Variants of a minibinder against a DUF2513 domain-containing protein

A tyrosine on one strand of the target, a DUF2513 domain-containing protein, was the most distinctive residue of the site, touched by both interface helices of the 84-residue starting minibinder.

Target sequence: MRLNQDCVRDVMLYIEDKAVFGKFLFLDEFLEASELSNYEKDTIKYVLAKLDETNYLKSSIQWVNGDIYSFSTGMITWNGHKFLDTIRDNKVWSKTKSITKDFASVSISLIENIGSKVIAEMILNQMGNP

Starting binder sequence: NVEGAPHLAPNSPEQKAWLAQALVAFTANVRHVVAESSPEKLDENLRAVLAHAERLMRASGVPEDVVAEEMAQKRAIAERLKRQ

Predicted structure:
Amino acid sequence: MRLNQDCVRDVMLYIEDKAVFGKFLFLDEFLEASELSNYEKDTIKYVLAKLDETNYLKSSIQWVNGDIYSFSTGMITWNGHKFLDTIRDNKVWSKTKSITKDFASVSISLIENIGSKVIAEMILNQMGNP
Amino acid sequence: NVEGAPHLAPNSPEQKAWLAQALVAFTANVRHVVAESSPEKLDENLRAVLAHAERLMRASGVPEDVVAEEMAQKRAIAERLKRQ
Repeated sequence: MRLNQDCVRDVMLYIEDKAVFGKFLFLDEFLEASELSNYEKDTIKYVLAKLDETNYLKSSIQWVNGDIYSFSTGMITWNGHKFLDTIRDNKVWSKTKSITKDFASVSISLIENIGSKVIAEMILNQMGNP
Repeated sequence: NVEGAPHLAPNSPEQKAWLAQALVAFTANVRHVVAESSPEKLDENLRAVLAHAERLMRASGVPEDVVAEEMAQKRAIAERLKRQ
């Protein structure tokens, strides 16, 4: 299953919007969220599993017989906020997706790397254009 | 809907195996919640973990008498881990 880039961004934005200090968001909230209703449940589950592998969330995932038993997340970490801030801007995001469109495989870390380079290029172009 | 709730025959060996694995997963979930919750939100988060476990068992076809027994055990585990 390929990683859905828009779903990664939308899940992170959802967590940021719903976060309350010390409170957890659980699997059903993501699968039933109207903000994420345009994604299939397996698309959301795959994104959550890949985000759990990062250091972007204070999360935990539990598996029974190859199925997700539970997912829970606390707050977005410092590294998670850096990632989200890199890709939050629609111009940066659109360009990031355009660059990665022809890639055979795109990981979350590659998205961040490319997003950071897009920002750096935009800054350099602004410095060269009055 | 409760994702991760396989439909298994009541009291089958498969359902009993699932219950044993689900207990391990539940316990890991409780440990994570206890470790990462603020004191003010701990009880709320644990209630959500317990409610999820109960919904999964019912959605999987676990008989109500078994659900009651499993939930008594899970509440005791959560209380013990909360106090450590």

Besides this tyrosine, Tyr69, the target's strands presented Val64, Gln62 and several serines, and a loop supplied Phe24 and Phe26. All structures were computed, and every statement about binding describes how good a modelled interface looked, with no experiment behind it. Each trial was made on the best design so far and compared with it, and mutations were carried forward only where stated.

(1) A28E placed an acid in binder helix 1, where Ala28 had only grazed target Gln62. Predicted binding was essentially unchanged. The glutamate made no more of Gln62 than the alanine had, which suggests that it lay at the margin of the interface. Binder Asn29 exchanged its hydrogen bond to target Ser70 for packing against Gln62.

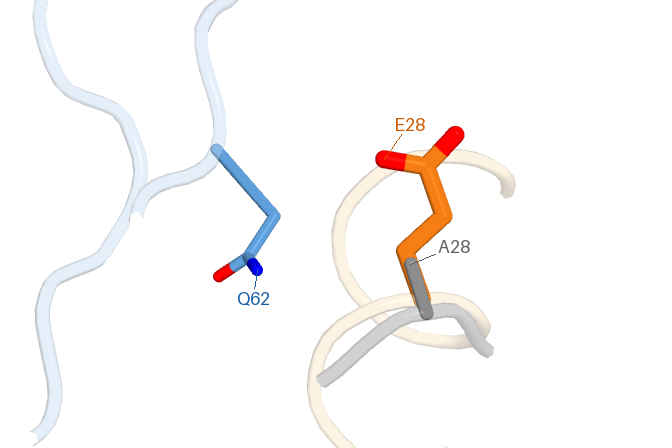
A28E beside target Gln62, with the old side chain in gray, the new one in orange and the target residue in blue. In every panel, a dashed line is a polar contact in that particular model; the description keeps to bonds found in a majority of the models.

(2) N45H and R55Y were made together in binder helix 2. Asn45 had hydrogen-bonded to the target backbone at Gly22 and Phe24 and rested against Lys23 and Phe24, while Arg55 had formed a salt bridge with target Asp28. Predicted binding was far weaker, and the binder could not be placed reliably. Loss of either polar anchor may have been responsible, but the trial did not separate them.

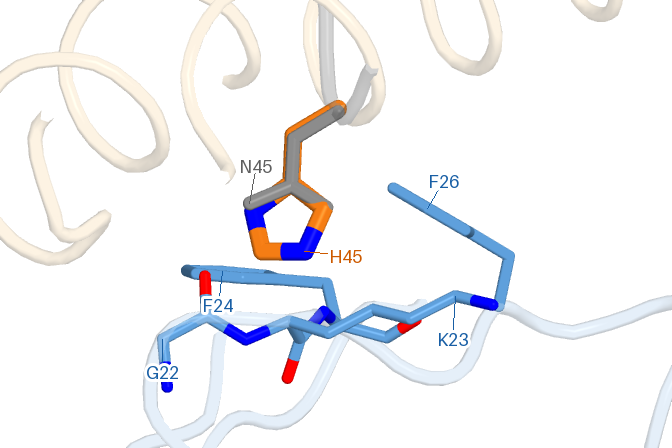
N45H, with the variant laid onto the earlier design's pose, near target Gly22, Lys23, Phe24 and Phe26.

(3) A22L enlarged a helix 1 alanine that had lain against target Tyr69. The mutation weakened predicted binding. No dependable pose emerged, so the leucine's contacts were unknown. One plausible reading is that the space beside the tyrosine ring suited a methyl group and little more.

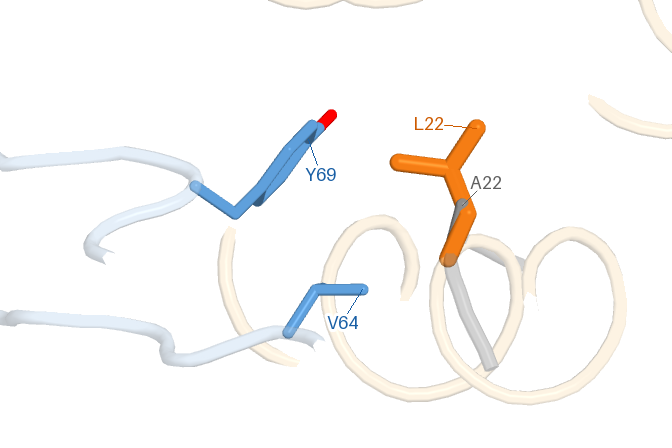
A22L with target Val64 and Tyr69.

(4) E3K reversed a charge in the binder's N-terminal loop. Glu3 had touched target Leu31 and formed a salt bridge with Lys45, while lying near the like charge of Asp42. Predicted binding stayed about level. The lysine paired with target Asp42 and leaned on target Lys41 and Lys45, so this patch of mixed charge apparently offered a partner to either sign.

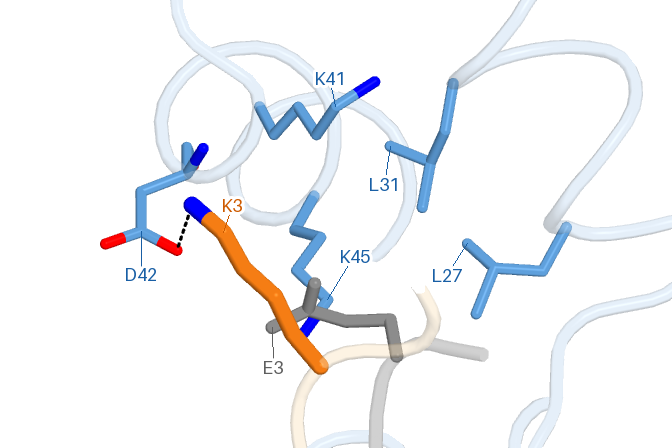
E3K among target Leu27, Leu31, Lys41, Asp42 and Lys45.

(5) E44D shortened a helix 2 acid that had packed against target Lys23 and formed a salt bridge with it. There was little effect on predicted binding. Asp44 had no persistent target contact, and binder Asn45 also stopped touching Lys23. The bridge probably contributed little, as is common for ion pairs exposed to water.

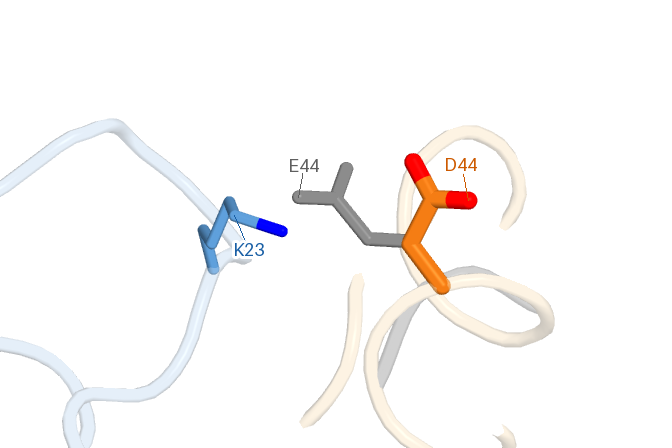
E44D and target Lys23.

(6) H32F replaced a helix 1 histidine that had sat against target Phe24, Ser59 and Ser60 and hydrogen-bonded to Ser72. Predicted binding became far stronger, and the mutation was carried forward. Phe32 packed against all four residues. Elsewhere, binder Phe26 reached target Tyr69, and binder Asn29 lost its bond to target Ser70. A nonpolar ring, cheaper to remove from water than histidine, likely suited the surface beside Phe24 well enough to outweigh the lost hydrogen bonds.

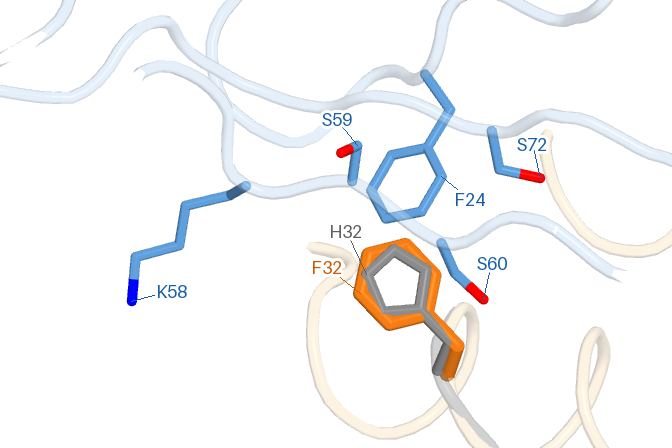
H32F among target Phe24, Lys58, Ser59, Ser60 and Ser72.

(7) E36W put a large aromatic side chain in helix 1, where Glu36 had touched target Phe24. The variant was predicted to bind about as well as the best design so far. Trp36 kept that contact and, along with binder Phe32, reached target Lys58, but binder Phe26 left target Tyr69. The gains and the loss may have cancelled.

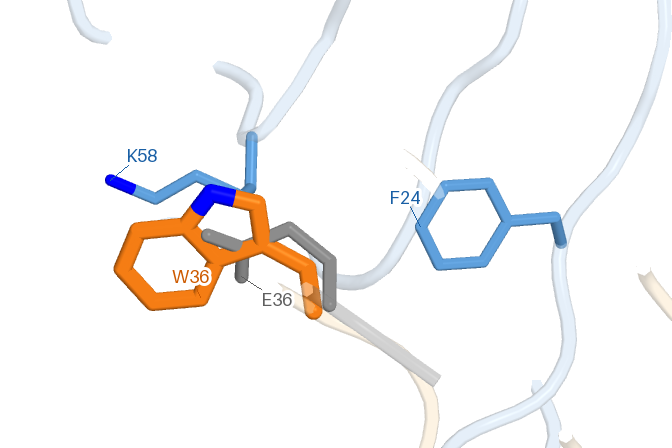
E36W with target Phe24 and Lys58.

(8) E3D shortened binder Glu3, which at this stage touched target Leu31, Lys41 and Lys45, bridged to Lys45 and lay near Asp42. Predicted binding hardly moved. Asp3 formed salt bridges with both lysines and still touched Leu31, but it remained close to Asp42. An added ion pair on a presumably mobile loop seemed to be worth little.

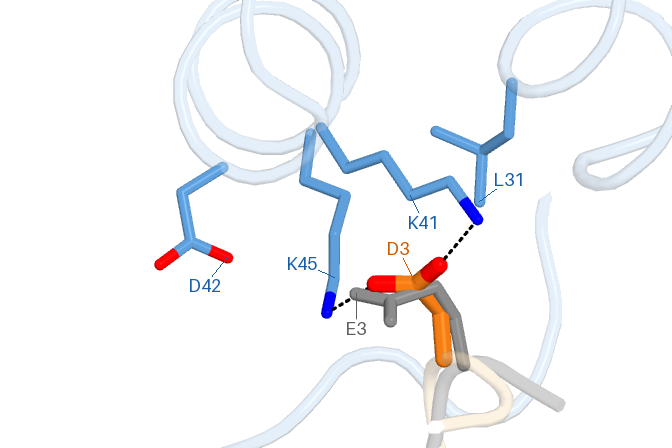
E3D near target Leu31, Lys41, Asp42 and Lys45.

(9) E3D was next combined with K41R in helix 2. Binder Glu3 had the contacts just described, and binder Lys41 had rested on target Gly22 and Lys23. The pair left predicted binding much as it was. Asp3 again bridged to target Lys41 and Lys45, and Arg41 kept the contacts of the lysine it replaced, consistent with both mutations preserving the local chemistry.

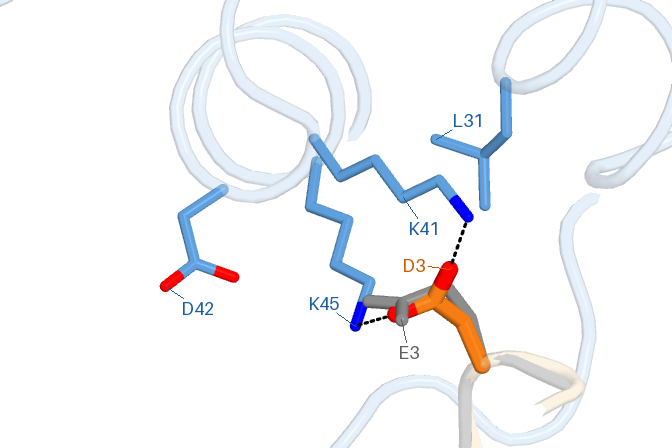
E3D in the double mutant, near target Leu31, Lys41, Asp42 and Lys45.

(10) L56A trimmed a helix 2 leucine that had packed against target Tyr69. Weaker predicted binding followed. Ala56 scarcely reached the ring, and binder Phe26 also lost contact with it. Binder His52 now packed there, but apparently could not replace the nonpolar cover that leucine had provided.

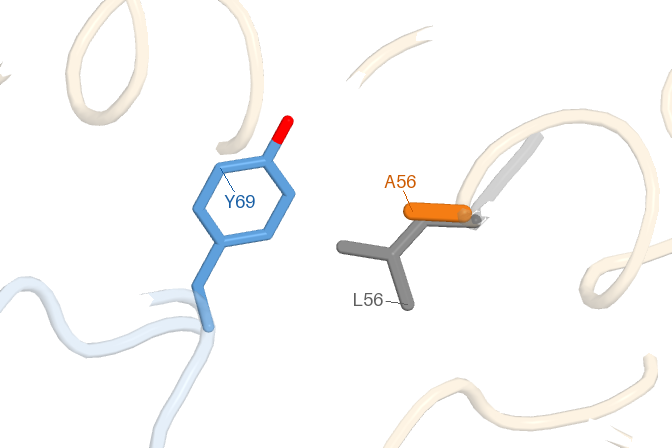
L56A beside target Tyr69.

(11) F32L substituted an aliphatic side chain for the helix 1 ring that had covered target Phe24, Ser59, Ser60 and Ser72. Binding was predicted to be far weaker. Leu32 kept the other contacts but missed Ser72, and the hydrogen bond from binder Asn29 moved from target Ser72 to Ser70. Taken with the histidine result, this suggested that the position needed a broad, flat ring as well as nonpolar character.

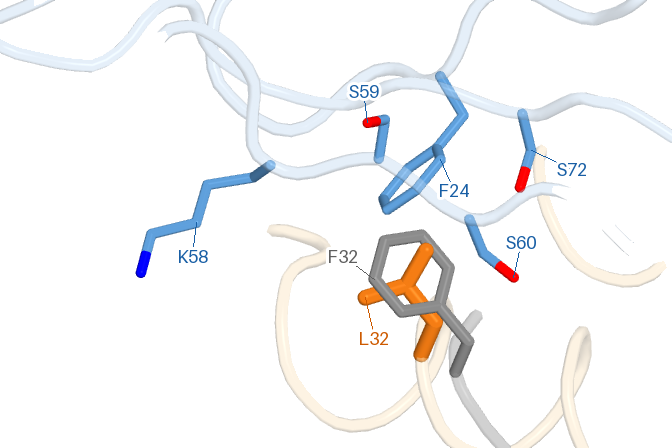
F32L among target Phe24, Lys58, Ser59, Ser60 and Ser72.

(12) E3G and Q21K were introduced together. Binder Glu3 had lain against target Leu31, Lys41 and Lys45, and Gln21 in helix 1 against target Val64. Predicted binding was stronger, and both mutations were retained. Gly3 made a backbone-to-backbone hydrogen bond with target Ile68, while Lys21 stayed on Val64 and hydrogen-bonded to target Asn65. Binder Val2 and Ala28 gained packing with target Leu27 and Gln62, respectively. Glycine's flexibility may have let the loop settle differently, but neither mutation could be credited alone.

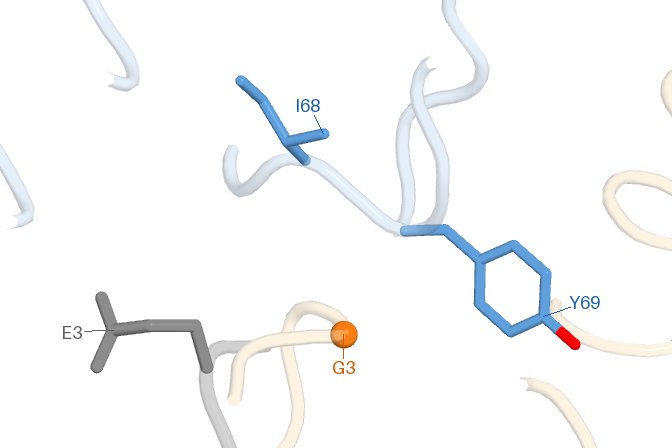
E3G, with the old binder laid onto the new pose, near target Ile68 and Tyr69.

(13) N29Y replaced a helix 1 asparagine that had hydrogen-bonded to target Ser72. The result was weaker predicted binding. Tyr29 lay against target Phe26, Ser70 and Ser72, but the hydrogen bond was gone, and binder Ala25, Phe32 and Glu44 lost their packing with target Gln62, Ser72 and Lys23, respectively. The bulky ring probably made its contacts at the expense of the surrounding fit.

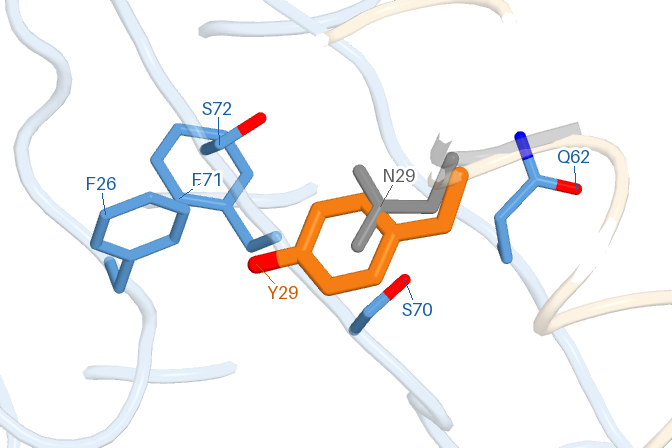
N29Y among target Phe26, Gln62, Ser70, Phe71 and Ser72.

(14) E36R and R55Q altered a charge on each interface helix. Binder Glu36 had touched target Phe24 and paired with Lys58, and binder Arg55 had paired with target Asp28. Together they made predicted binding much weaker. Arg36 touched Phe24 and Lys58 with no salt bridge, Gln55 had no lasting contact, and the binder's N-terminal loop released target Leu27 and Ile68. Lost charge complementarity was a likely cause, although the share of each mutation was unresolved.

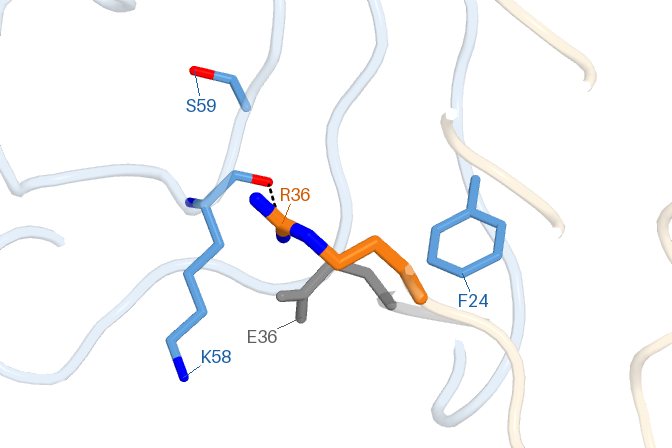
E36R with target Phe24, Lys58 and Ser59.

(15) G3N and A25T enlarged two small binder residues. Gly3 had bonded to the backbone of target Ile68, and Ala25 in helix 1 had fitted against target Gln62 and Tyr69. Modelled binding was far weaker, and the pose shifted. Asn3 only brushed target Leu31 and Glu32, Thr25 hydrogen-bonded to the Tyr69 backbone, and binder Lys21 left target Val64 and Asn65 for Tyr69. Either a branched residue in a tight space or a less flexible loop could have displaced the binder.

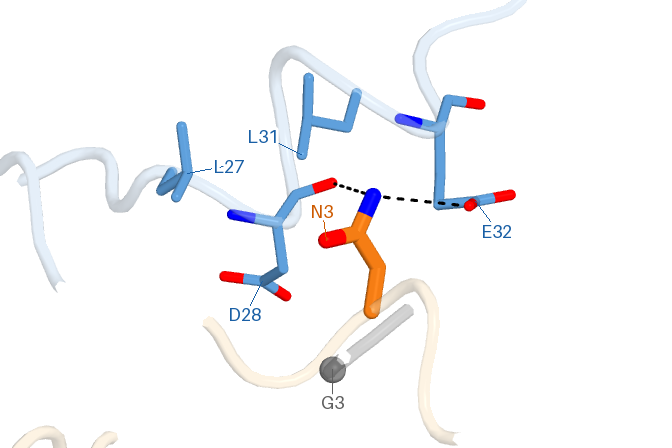
G3N, with the old binder laid onto the new pose, near target Leu27, Asp28, Leu31 and Glu32.

(16) S37T added a methyl group in the binder loop after helix 1, where Ser37 had made only glancing contact with target Gly22 and Phe24. Predicted binding weakened. Thr37 touched the same residues just as lightly. Farther away, binder Trp18 gained target Tyr69, and the N-terminal loop lost target Leu27 and Ile68. The local contacts did not explain the outcome.

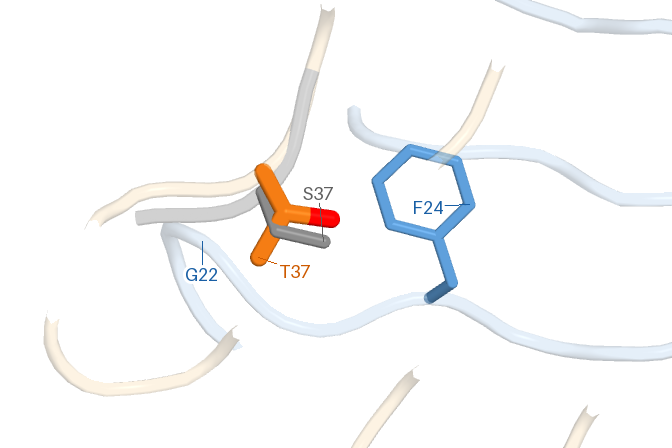
S37T beside target Gly22 and Phe24.

(17) A48P placed a proline in helix 2, where Ala48 had rested on target Phe26. This variant was predicted to bind more strongly and became the best design so far. Pro48 stayed on that ring and was joined by binder Val33, while binder Trp18 reached target Tyr69. Binder Lys41 traded its contact with target Lys23 for a hydrogen bond to the Phe21 backbone, and the N-terminal loop let go of target Leu27 and Ile68. Proline usually disturbs helices, but here it may have adjusted helix 2 to fit the target loop.

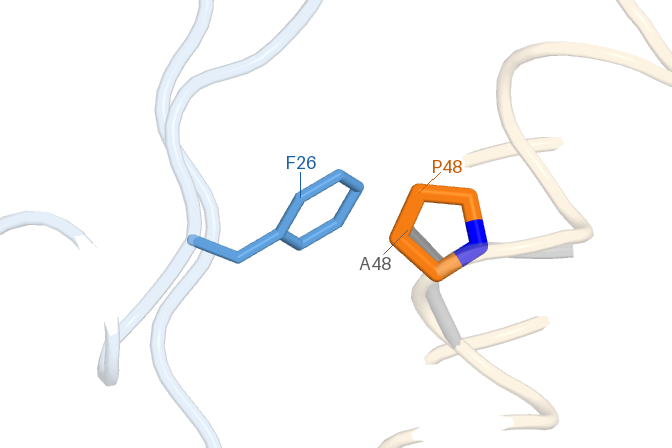
A48P beside target Phe26.

(18) A22Y introduced an aromatic ring at the helix 1 alanine that lay against target Tyr69. Predicted binding proved far weaker. Tyr22 touched target Val64 and Tyr69, but binder Trp18 lost Tyr69 and binder Ala25 lost target Gln62. As with leucine at this position, the added bulk probably kept helix 1 from seating closely.

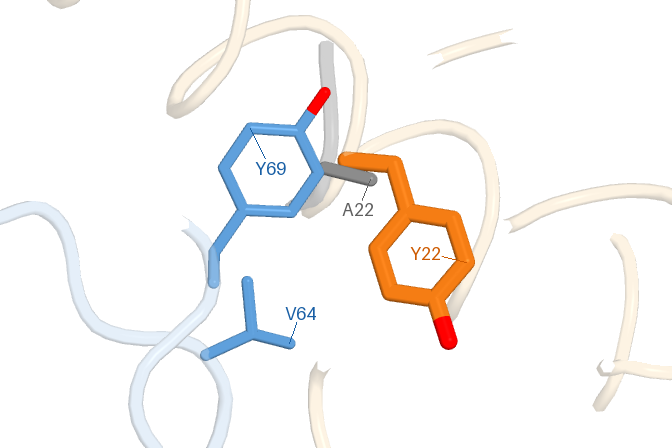
A22Y with target Val64 and Tyr69.

The best design overall came from trial 17 and carried E3G, Q21K, H32F and A48P. Its predicted binding was far stronger than that of the starting design, and its interface was modelled with confidence.

Final binder sequence: NVGGAPHLAPNSPEQKAWLAKALVAFTANVRFVVAESSPEKLDENLRPVLAHAERLMRASGVPEDVVAEEMAQKRAIAERLKRQ

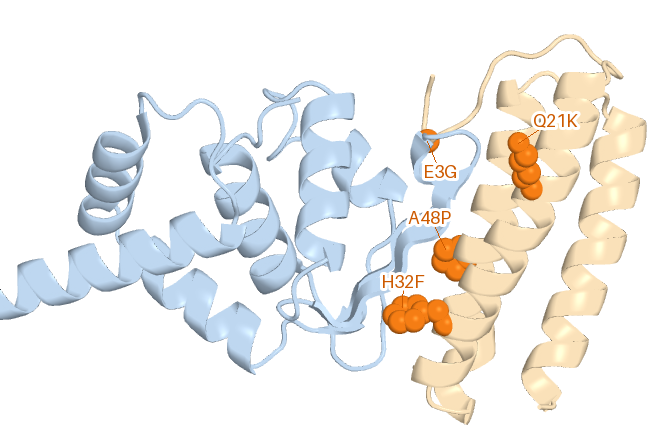
The whole final complex, with the target in pale blue, the binder in pale orange and the side chains that differ from the start as orange spheres.

Overall, the predictions favored a close, nonpolar fit around the target's aromatic residues. The clearest preference was for phenylalanine at binder position 32, spanning target Phe24 and the strand serines, over either histidine or leucine. Target Tyr69 was best served by a small residue at binder position 22 and a larger aliphatic one at 56, with binder Trp18, Ala25 and Phe26 completing the cover. Target Phe26 was met by binder Val33, Val49 and position 48, where proline was favored over alanine.

Polar contacts framed this packing: binder Asn29 with target Ser72, binder Lys41, Asn45 and His52 with the target backbone, and binder Arg55 with target Asp28. Support for keeping Asn45, Arg55 and Ala25 came only from double mutants, and Gly3 and Lys21 were favored only as a pair. Binder positions 28, 41 and 44 tolerated the mutations tried, as did position 36 for tryptophan and position 3 for either charge. The predictions argued against bulk at binder positions 22 and 29, trimming Leu56, threonine at 37, and removing the salt bridges at 36 and 55 together.